# Fitting a nanobody to a MobA-like NTP transferase domain

An isoleucine sits in a surface loop of the MobA-like NTP transferase domain-containing protein from Coprothermobacter, followed directly by a phenylalanine and a glutamate. That greasy stretch with a charge at its end is the landmark of the site our nanobody (VHH) faces. Every structure and outcome here is a computer's prediction of the interface, and none has been measured at the bench.

The target: MASSTAVVILCGGVSRRLGVSKALLQVKGKPLFKVVEENLSPLGLPVYLVSKVPFESGEIPLILDIFEADTPLAGVLTALSTLQYQNYLFTAVDMPVLPKEAVVPLLEYHCEHESSVFYSINGFLQPFPSLVQSSVVNHILTCYQHRFYKLTEVFSSIPHVLLPFMGDPNVFLNVNTWKDWEGFNSSAPNYCPMHEHFA

The starting nanobody: QVQLQESGGGLVQAGGSLRLSCAASGNIDDDWTVGWYRQAPGKEREFVAGINDLGTGYADSVKGRFTISRDNAKNTVYLQMNSLKPEDTAVYYCAAQRKGSTRIYWGQGTQVTVSS

In silico complex, binder last:
């Protein structure tokens, strides 16, 4: 039986601030898309990138998103409409610290309930990471066509179960917030010269 | 394998119109996503318009001015560009990707120049 689940990393398009795709941002010497792929590749699931712009992705397959709206819903619709898996584990490319352990519960809860699965934090549905069944593609398309782009509202309107997130929510930090958080929680350069006793 | 050939580019005054064609050497029916992209000097290639079996999509900068269409009998995708502006000046590329495939086929591009 073919794999029923694929991982999809939503890359969006060209960042207006950067002039290039956010997926290509360098994080510790690697493109951001590669950092996110490496975090999740240990799941052993097929991994795809969805992007409005082409870029060199190495061996990671890239699927072109032709739906223009500046919303992750366009990328979700692209994956659901062009790939042939039963379920999709979605994440955004700008979540560089998301480990596989933070997404495994979505996969397990789906197996138990046979449903799309979203985390909740403080009672609020979290759109990423998420497990989305392919069966909802026509509902998603209808939402997109009517310009209902708020992902929390769209996901709330499909059949789903909520899973309270019980881990460290810092695993969901986006790349900009993560860099600020890392800088705040990091000491000065991580060395201890013998000469700093006197300042 | 599919080869793509763009045509219809050229020099046009602002406010004018052009129609670009993307002709394929093989079948590019409704199982294919076809997109138009453009690249101005010193800039990254950006999405312009796309078409597949679920519909069409447009960049915000071209909505209402550009129209993408497909003629399956001719294996050709068109981009009708109306109300052209100098900022539309770029090399225009078509790309095609079959549903379920990761292979993207690109054309060699056609120059569009819009003078003020």
């Amino acid at each position: 039986m073919a794999s029923s689940t694929a991982v999809v990393i939503l890359c969006g398009g060209v960042s207006r601030r950067l002039g290039v795709s956010k997926a290509l941002l360098q994080v510790k010497g690697k493109p951001l898309f590669k950092v996110v792929e490496e975090n999740l590749s240990p799941l052993g699931l097929p991994v795809y990138l969805v992007s409005k712009v082409p870029f060199e992705s190495g061996e990671i397959p890239l699927i072109l998103d032709i739906f223009e709206a500046d919303t992750p819903l366009a990328g979700v619709l692209t994956a659901l409409s062009t790939l042939q898996y039963q379920n999709y584990l979605f994440t955004a490319v700008d979540m560089p610290v998301l480990p596989k352990e933070a997404v495994v519960p979505l996969l397990e809860y789906h197996c138990e309930h046979e449903s799309s699965v979203f985390y909740s934090i403080n009672g609020f549905l979290q759109p990423f990471p998420s497990l989305v069944q392919s069966s909802v593609v026509n509902h998603i398309l209808t939402c997109y066509q009517h310009r209902f782009y708020k992902l929390t509202e769209v996901f709330s309107s499909i059949p789903h179960v909520l899973l309270p997130f019980m881990g460290d929510p810092n695993v969901f930090l986006n790349v900009n917030t993560w860099k600020d958080w890392e800088g705040f929680n990091s000491s000065a350069p991580n060395y201890c010269p013998m000469h700093e006793h006197f300042a | 394998q599919v080869q793509l050939q763009e045509s219809g580019g050229g020099l046009v005054q602002a406010g004018g119109s052009l129609r670009l064609s993307c002709a394929a050497s093989g079948n590019i029916d409704d199982d294919w996503t076809v997109g138009w992209y453009r690249q101005a000097p010193g800039k990254e290639r950006e999405f312009v318009a796309g078409i597949n079996d679920l519909g069409t999509g447009y960049a915000d900068s071209v909505k209402g001015r550009f129209t993408i269409s497909r003629d399956n009998a001719k294996n050709t995708v068109y981009l009708q560009m109306n109300s052209l502006k100098p900022e539309d000046t770029a090399v225009y590329y078509c790309a095609a990707q079959r549903k379920g495939s990761t292979r993207i086929y690109w054309g060699q591009g056609t120059q569009v120049t819009v003078s003020s």

Numbering runs sequentially along each chain, with no antibody scheme. The landmark is the target's I66, surrounded at the start by the binder's T33, F47 and N52. Nearby, CDR3 lies along target residues P61 to L64, and the framework's Y37 and W106 rest on target P54. Each trial makes substitutions in the incumbent, the best design so far, and is judged against it.

## CDR2 and the loop around target I66

Trial 1 is N52R, and it is predicted to improve binding greatly. The binder's asparagine packs only on target I66. Arginine keeps that contact, adds F67, and hydrogen bonds to the backbone of target S81 and the side chains of S81 and T82. Binder L54 also picks up target L141. Arginine probably suits this spot because its long stem can lie on the hydrophobic loop while its tip donates hydrogen bonds to the helix beyond. N52R becomes the incumbent.

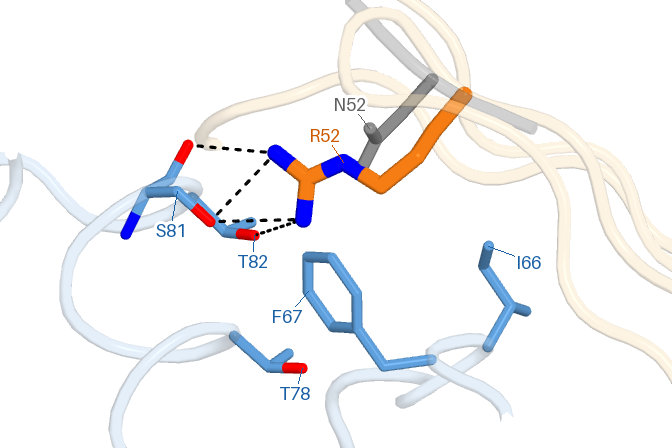
N52R beside target I66, F67, T78, S81 and T82, with the old side chain gray, the new one orange and target residues blue. The close-ups each come from a single predicted structure, whose polar contacts are dashed; some don't hold up in repeat predictions, and the text doesn't count them.

Trial 2 is I51V/G57R. With these substitutions, predicted binding would be badly compromised. Binder I51 only grazes target I66, and G57 grazes I66 and E68. The variant has no reliable pose, and such faint contacts do not explain the loss. Either substitution might disturb the shape of CDR2, so neither can be singled out, and both are dropped.

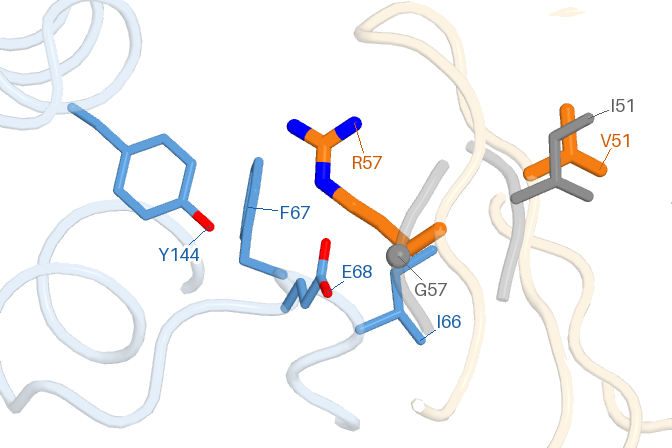
I51V/G57R near target I66, F67, E68 and Y144.

Trial 3 sets L54Y/T56I against the incumbent, and the variant is expected to bind far more weakly. Binder L54 packs on target F67 and L141, while T56 just brushes E68. After the change, the complex cannot be modelled with confidence. Tyrosine may be too bulky for the leucine's place, though T56I could share the blame. The incumbent stays.

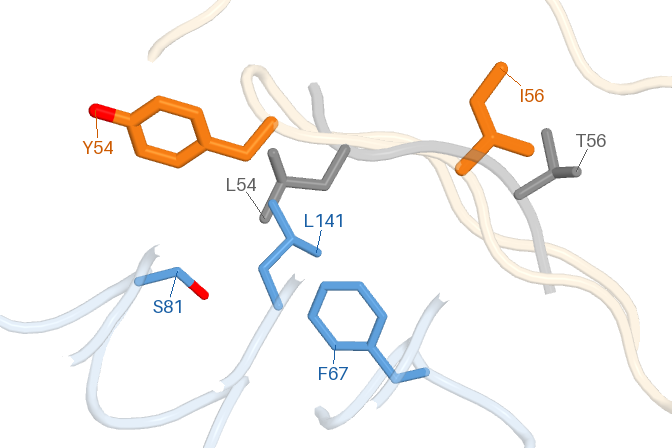
L54Y/T56I with target F67, S81 and L141.

## CDR3 along the target strand

Trial 4, I104A, leaves predicted affinity greatly diminished. The binder's isoleucine packs on target L62 and L64, and with alanine no convincing complex emerges. A lone methyl group presumably cannot cover those leucines, which suggests that this hydrophobic contact matters. I104 is kept.

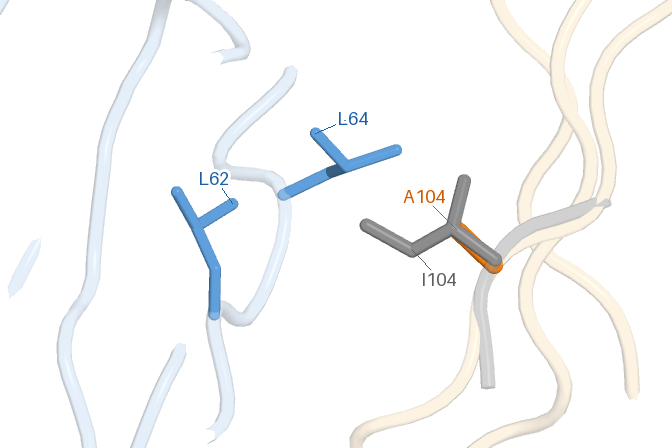
I104A laid onto the earlier design's pose, beside target L62 and L64.

## CDR2 between target I66 and S81

Trial 5 is R52H, and it is predicted to impair binding severely. Arginine spans from target I66 and F67 to S81 and T82, whereas the histidine variant finds no dependable placement. Histidine can form hydrogen bonds, but it is probably too short to serve both loop and helix. R52 stays.

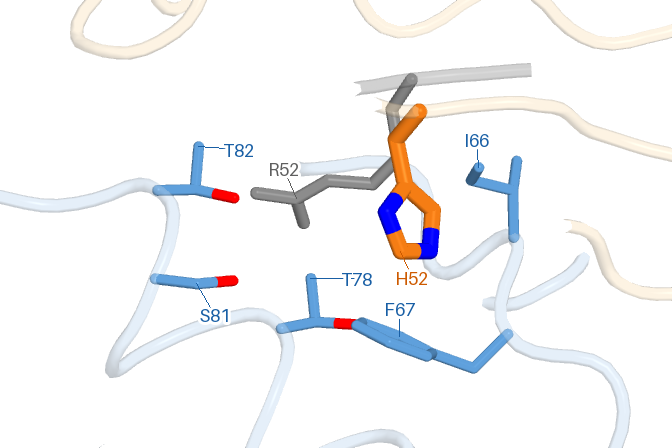
R52H among target I66, F67, T78, S81 and T82.

Trial 6 is R52L. If it were made, binding would probably suffer badly. Here too the pose becomes uncertain. Leucine could in principle pack on target I66 and F67, but its side chain has no donor for S81 or T82, so hydrophobic contact alone seems insufficient. The substitution is discarded.

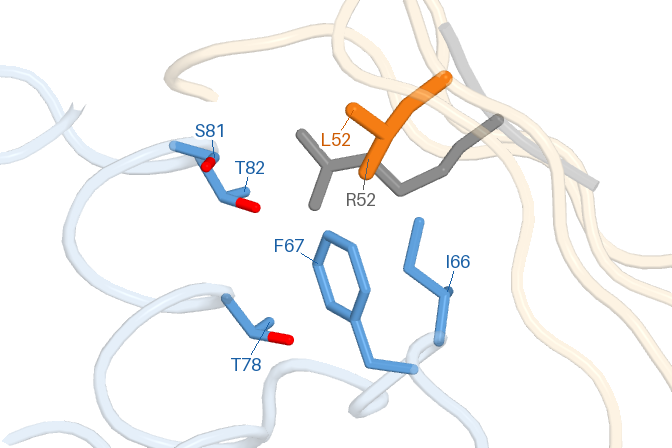
R52L facing target I66, F67, T78, S81 and T82.

Trial 7 compares L54F with the incumbent, and the variant is computed to bind much more weakly. Leucine's packing on target F67 and L141 gives way to a complex too uncertain to interpret. Phenylalanine is also hydrophobic, so shape is the likelier problem, a reading that fits the tyrosine of trial 3 as well. L54 remains.

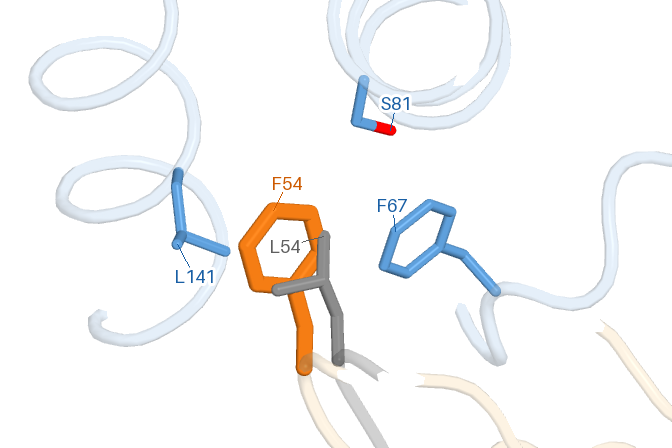
L54F next to target F67, S81 and L141.

Trial 8, G50P, brings a steep fall in predicted affinity. Binder G50 has only marginal contact with target I66, and the proline variant does not dock convincingly. Proline adds bulk and restricts the backbone, and either could upset a position so close to I66. Glycine is retained.

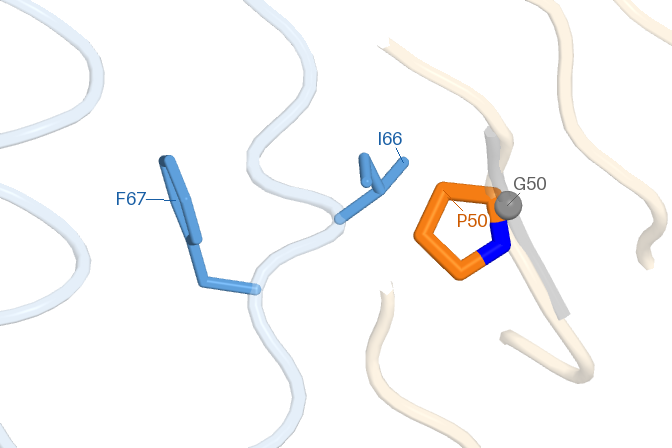
G50P laid onto the earlier design's pose, near target I66 and F67.

Trial 9 is G50L/K99M, a pair predicted to weaken binding sharply. Before the change, binder G50 skims target I66, and K99 in CDR3 packs on T82. Afterwards there is no trustworthy pose. Crowding at position 50 would agree with the proline result, but the effect of K99M cannot be separated out. Neither is carried forward.

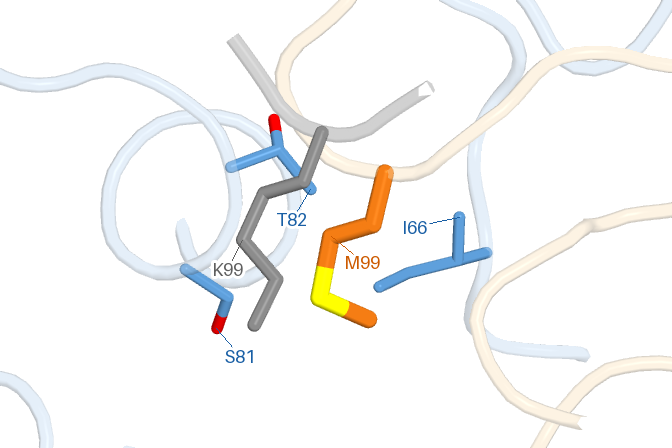
K99M with target I66, S81 and T82.

## The CDR3 tip, from target T82 to P61

Trial 10 is G100Y. With it, binding would probably be improved. The binder's glycine makes a backbone-to-backbone hydrogen bond with target T82. Tyrosine preserves that bond and adds packing on T82, L83 and Q84, at the end of the helix. Binder R52 loses its hydrogen bond to T82, but the surface covered by the ring appears to outweigh that. G100Y joins N52R in the incumbent.

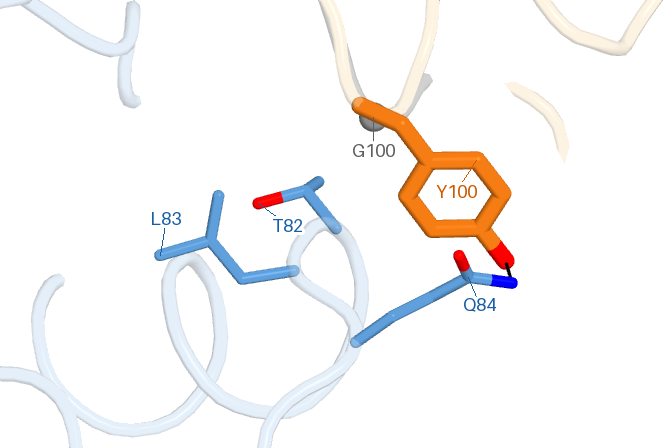
G100Y against target T82, L83 and Q84.

Trial 11 puts S101K/T102H up against the new incumbent, and the variant is expected to bind more weakly. Binder position 101 hardly reaches target I63 as either serine or lysine, and position 102 packs on target P61 as either threonine or histidine. R52 even regains its hydrogen bond to T82. The contacts do not account for the decline, and the pair is dropped.

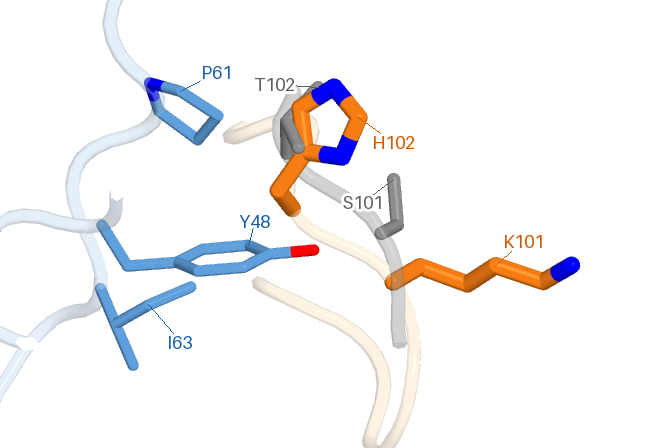
S101K/T102H near target Y48, P61 and I63.

## The charged edge at target E68

Trial 12, Y58R/S101H, raises predicted affinity by a large margin. Binder Y58 has a backbone hydrogen bond with target E68, and arginine replaces it with a salt bridge. Binder K63 also comes to pack on E68. H101, like the serine before it, only grazes target I63. Positive charge beside the glutamate is the more plausible explanation, but no variant isolates Y58R. Both substitutions enter the incumbent.

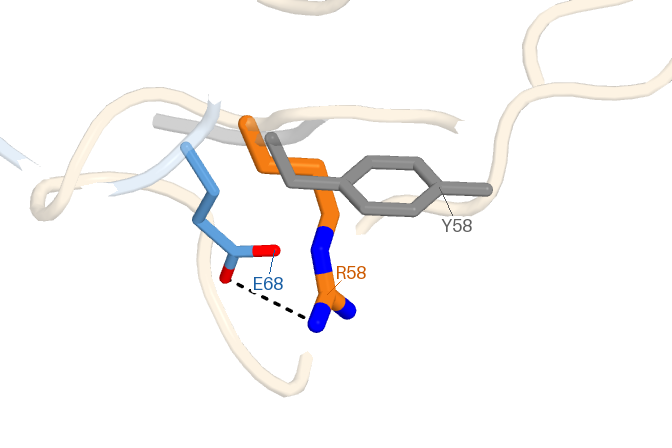
Y58R with target E68.

## Binder positions 50 and 52, over target I66

Trial 13 is G50E, and it is predicted to damage binding heavily. Glycine's light touch on target I66 is replaced by a complex with no credible pose. Proline, leucine (alongside K99M) and glutamate differ widely in chemistry yet fare alike, which suggests there is little room for a side chain here. G50 stays.

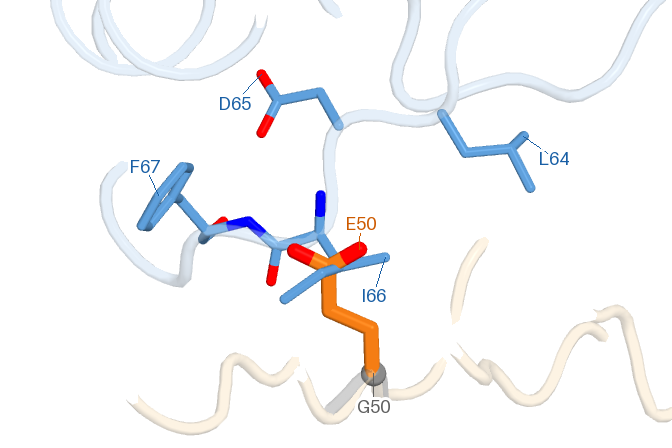
G50E laid onto the earlier design's pose, by target L64, D65, I66 and F67.

Trial 14 is R52E. If it were made, binding would likely be far poorer. Glutamate still packs on target I66 and F67, but arginine's hydrogen bonds to the backbone and side chain of S81 are gone. As with leucine, the side chain has no donor to offer the helix, which may explain the loss. It is not kept.

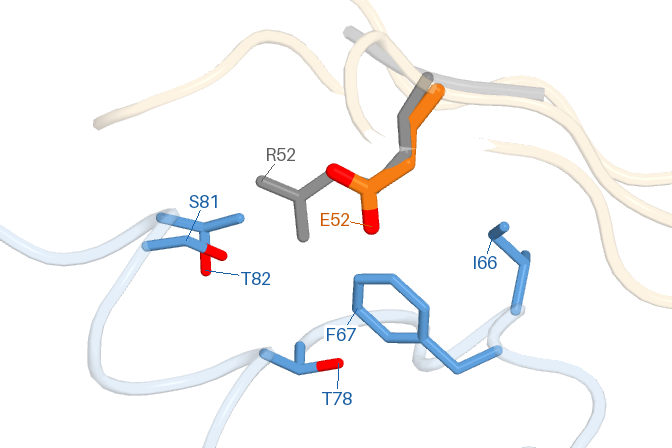
R52E beside target I66, F67, T78, S81 and T82.

Trial 15 weighs R52K against the incumbent, and the variant is predicted to bind far more weakly. Lysine keeps the positive charge, packs on target I66 and F67, and hydrogen bonds to the side chains of S81 and T82. Binder D60 even gains a salt bridge with target R16. What is missing is the bond to the S81 backbone. Arginine's broad guanidinium group may provide a geometry that none of the other residues tried here can match. R52 stays.

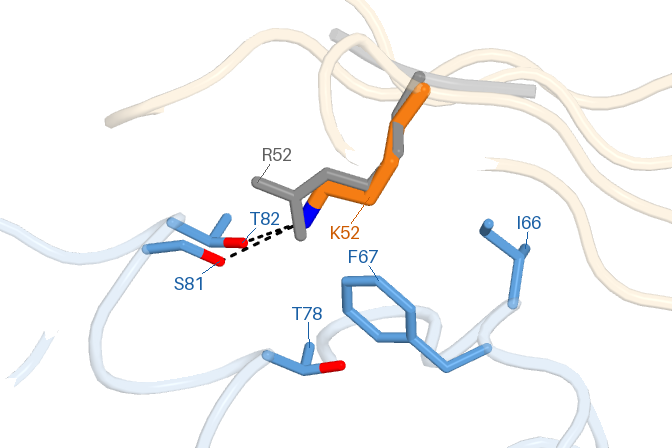
R52K with target I66, F67, T78, S81 and T82.

## The whole interface

The best design is the incumbent from trial 12, carrying N52R/Y58R/G100Y/S101H. Its interface is modelled with confidence, and it is predicted to bind far better than the starting nanobody.

Its sequence: QVQLQESGGGLVQAGGSLRLSCAASGNIDDDWTVGWYRQAPGKEREFVAGIRDLGTGRADSVKGRFTISRDNAKNTVYLQMNSLKPEDTAVYYCAAQRKYHTRIYWGQGTQVTVSS

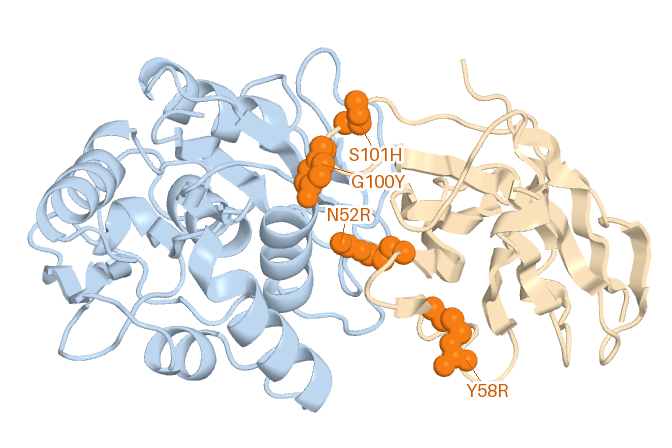
The final complex, with the target pale blue, the binder pale orange and the side chains that differ from the start as orange spheres.

## What this target wants

The predictions favor a binder that covers the target's hydrophobic loop and strand while securing the polar groups around them. Arginine at binder position 52 is central, lying across target I66 and F67 and hydrogen bonding to the S81 backbone. Leucine at 54 suits target F67 and L141, isoleucine at 104 suits L64, and tyrosine at 100 covers T82 to Q84. Positive charge looks welcome at target E68, which forms salt bridges with binder R58 and K63 in the final model, although Y58R is only tested together with S101H.

Other binder contacts persist without being tested: T33 and F47 on target I66, Y37 and W106 on P54, and Q97 hydrogen bonding to the backbone of L62 and L64.

The predictions argue against replacing the binder's R52, even with lysine, and against an aromatic ring at 54, alanine at 104 or a side chain at 50. I51V/G57R and S101K/T102H are also disfavored as pairs, with the responsible substitutions unknown.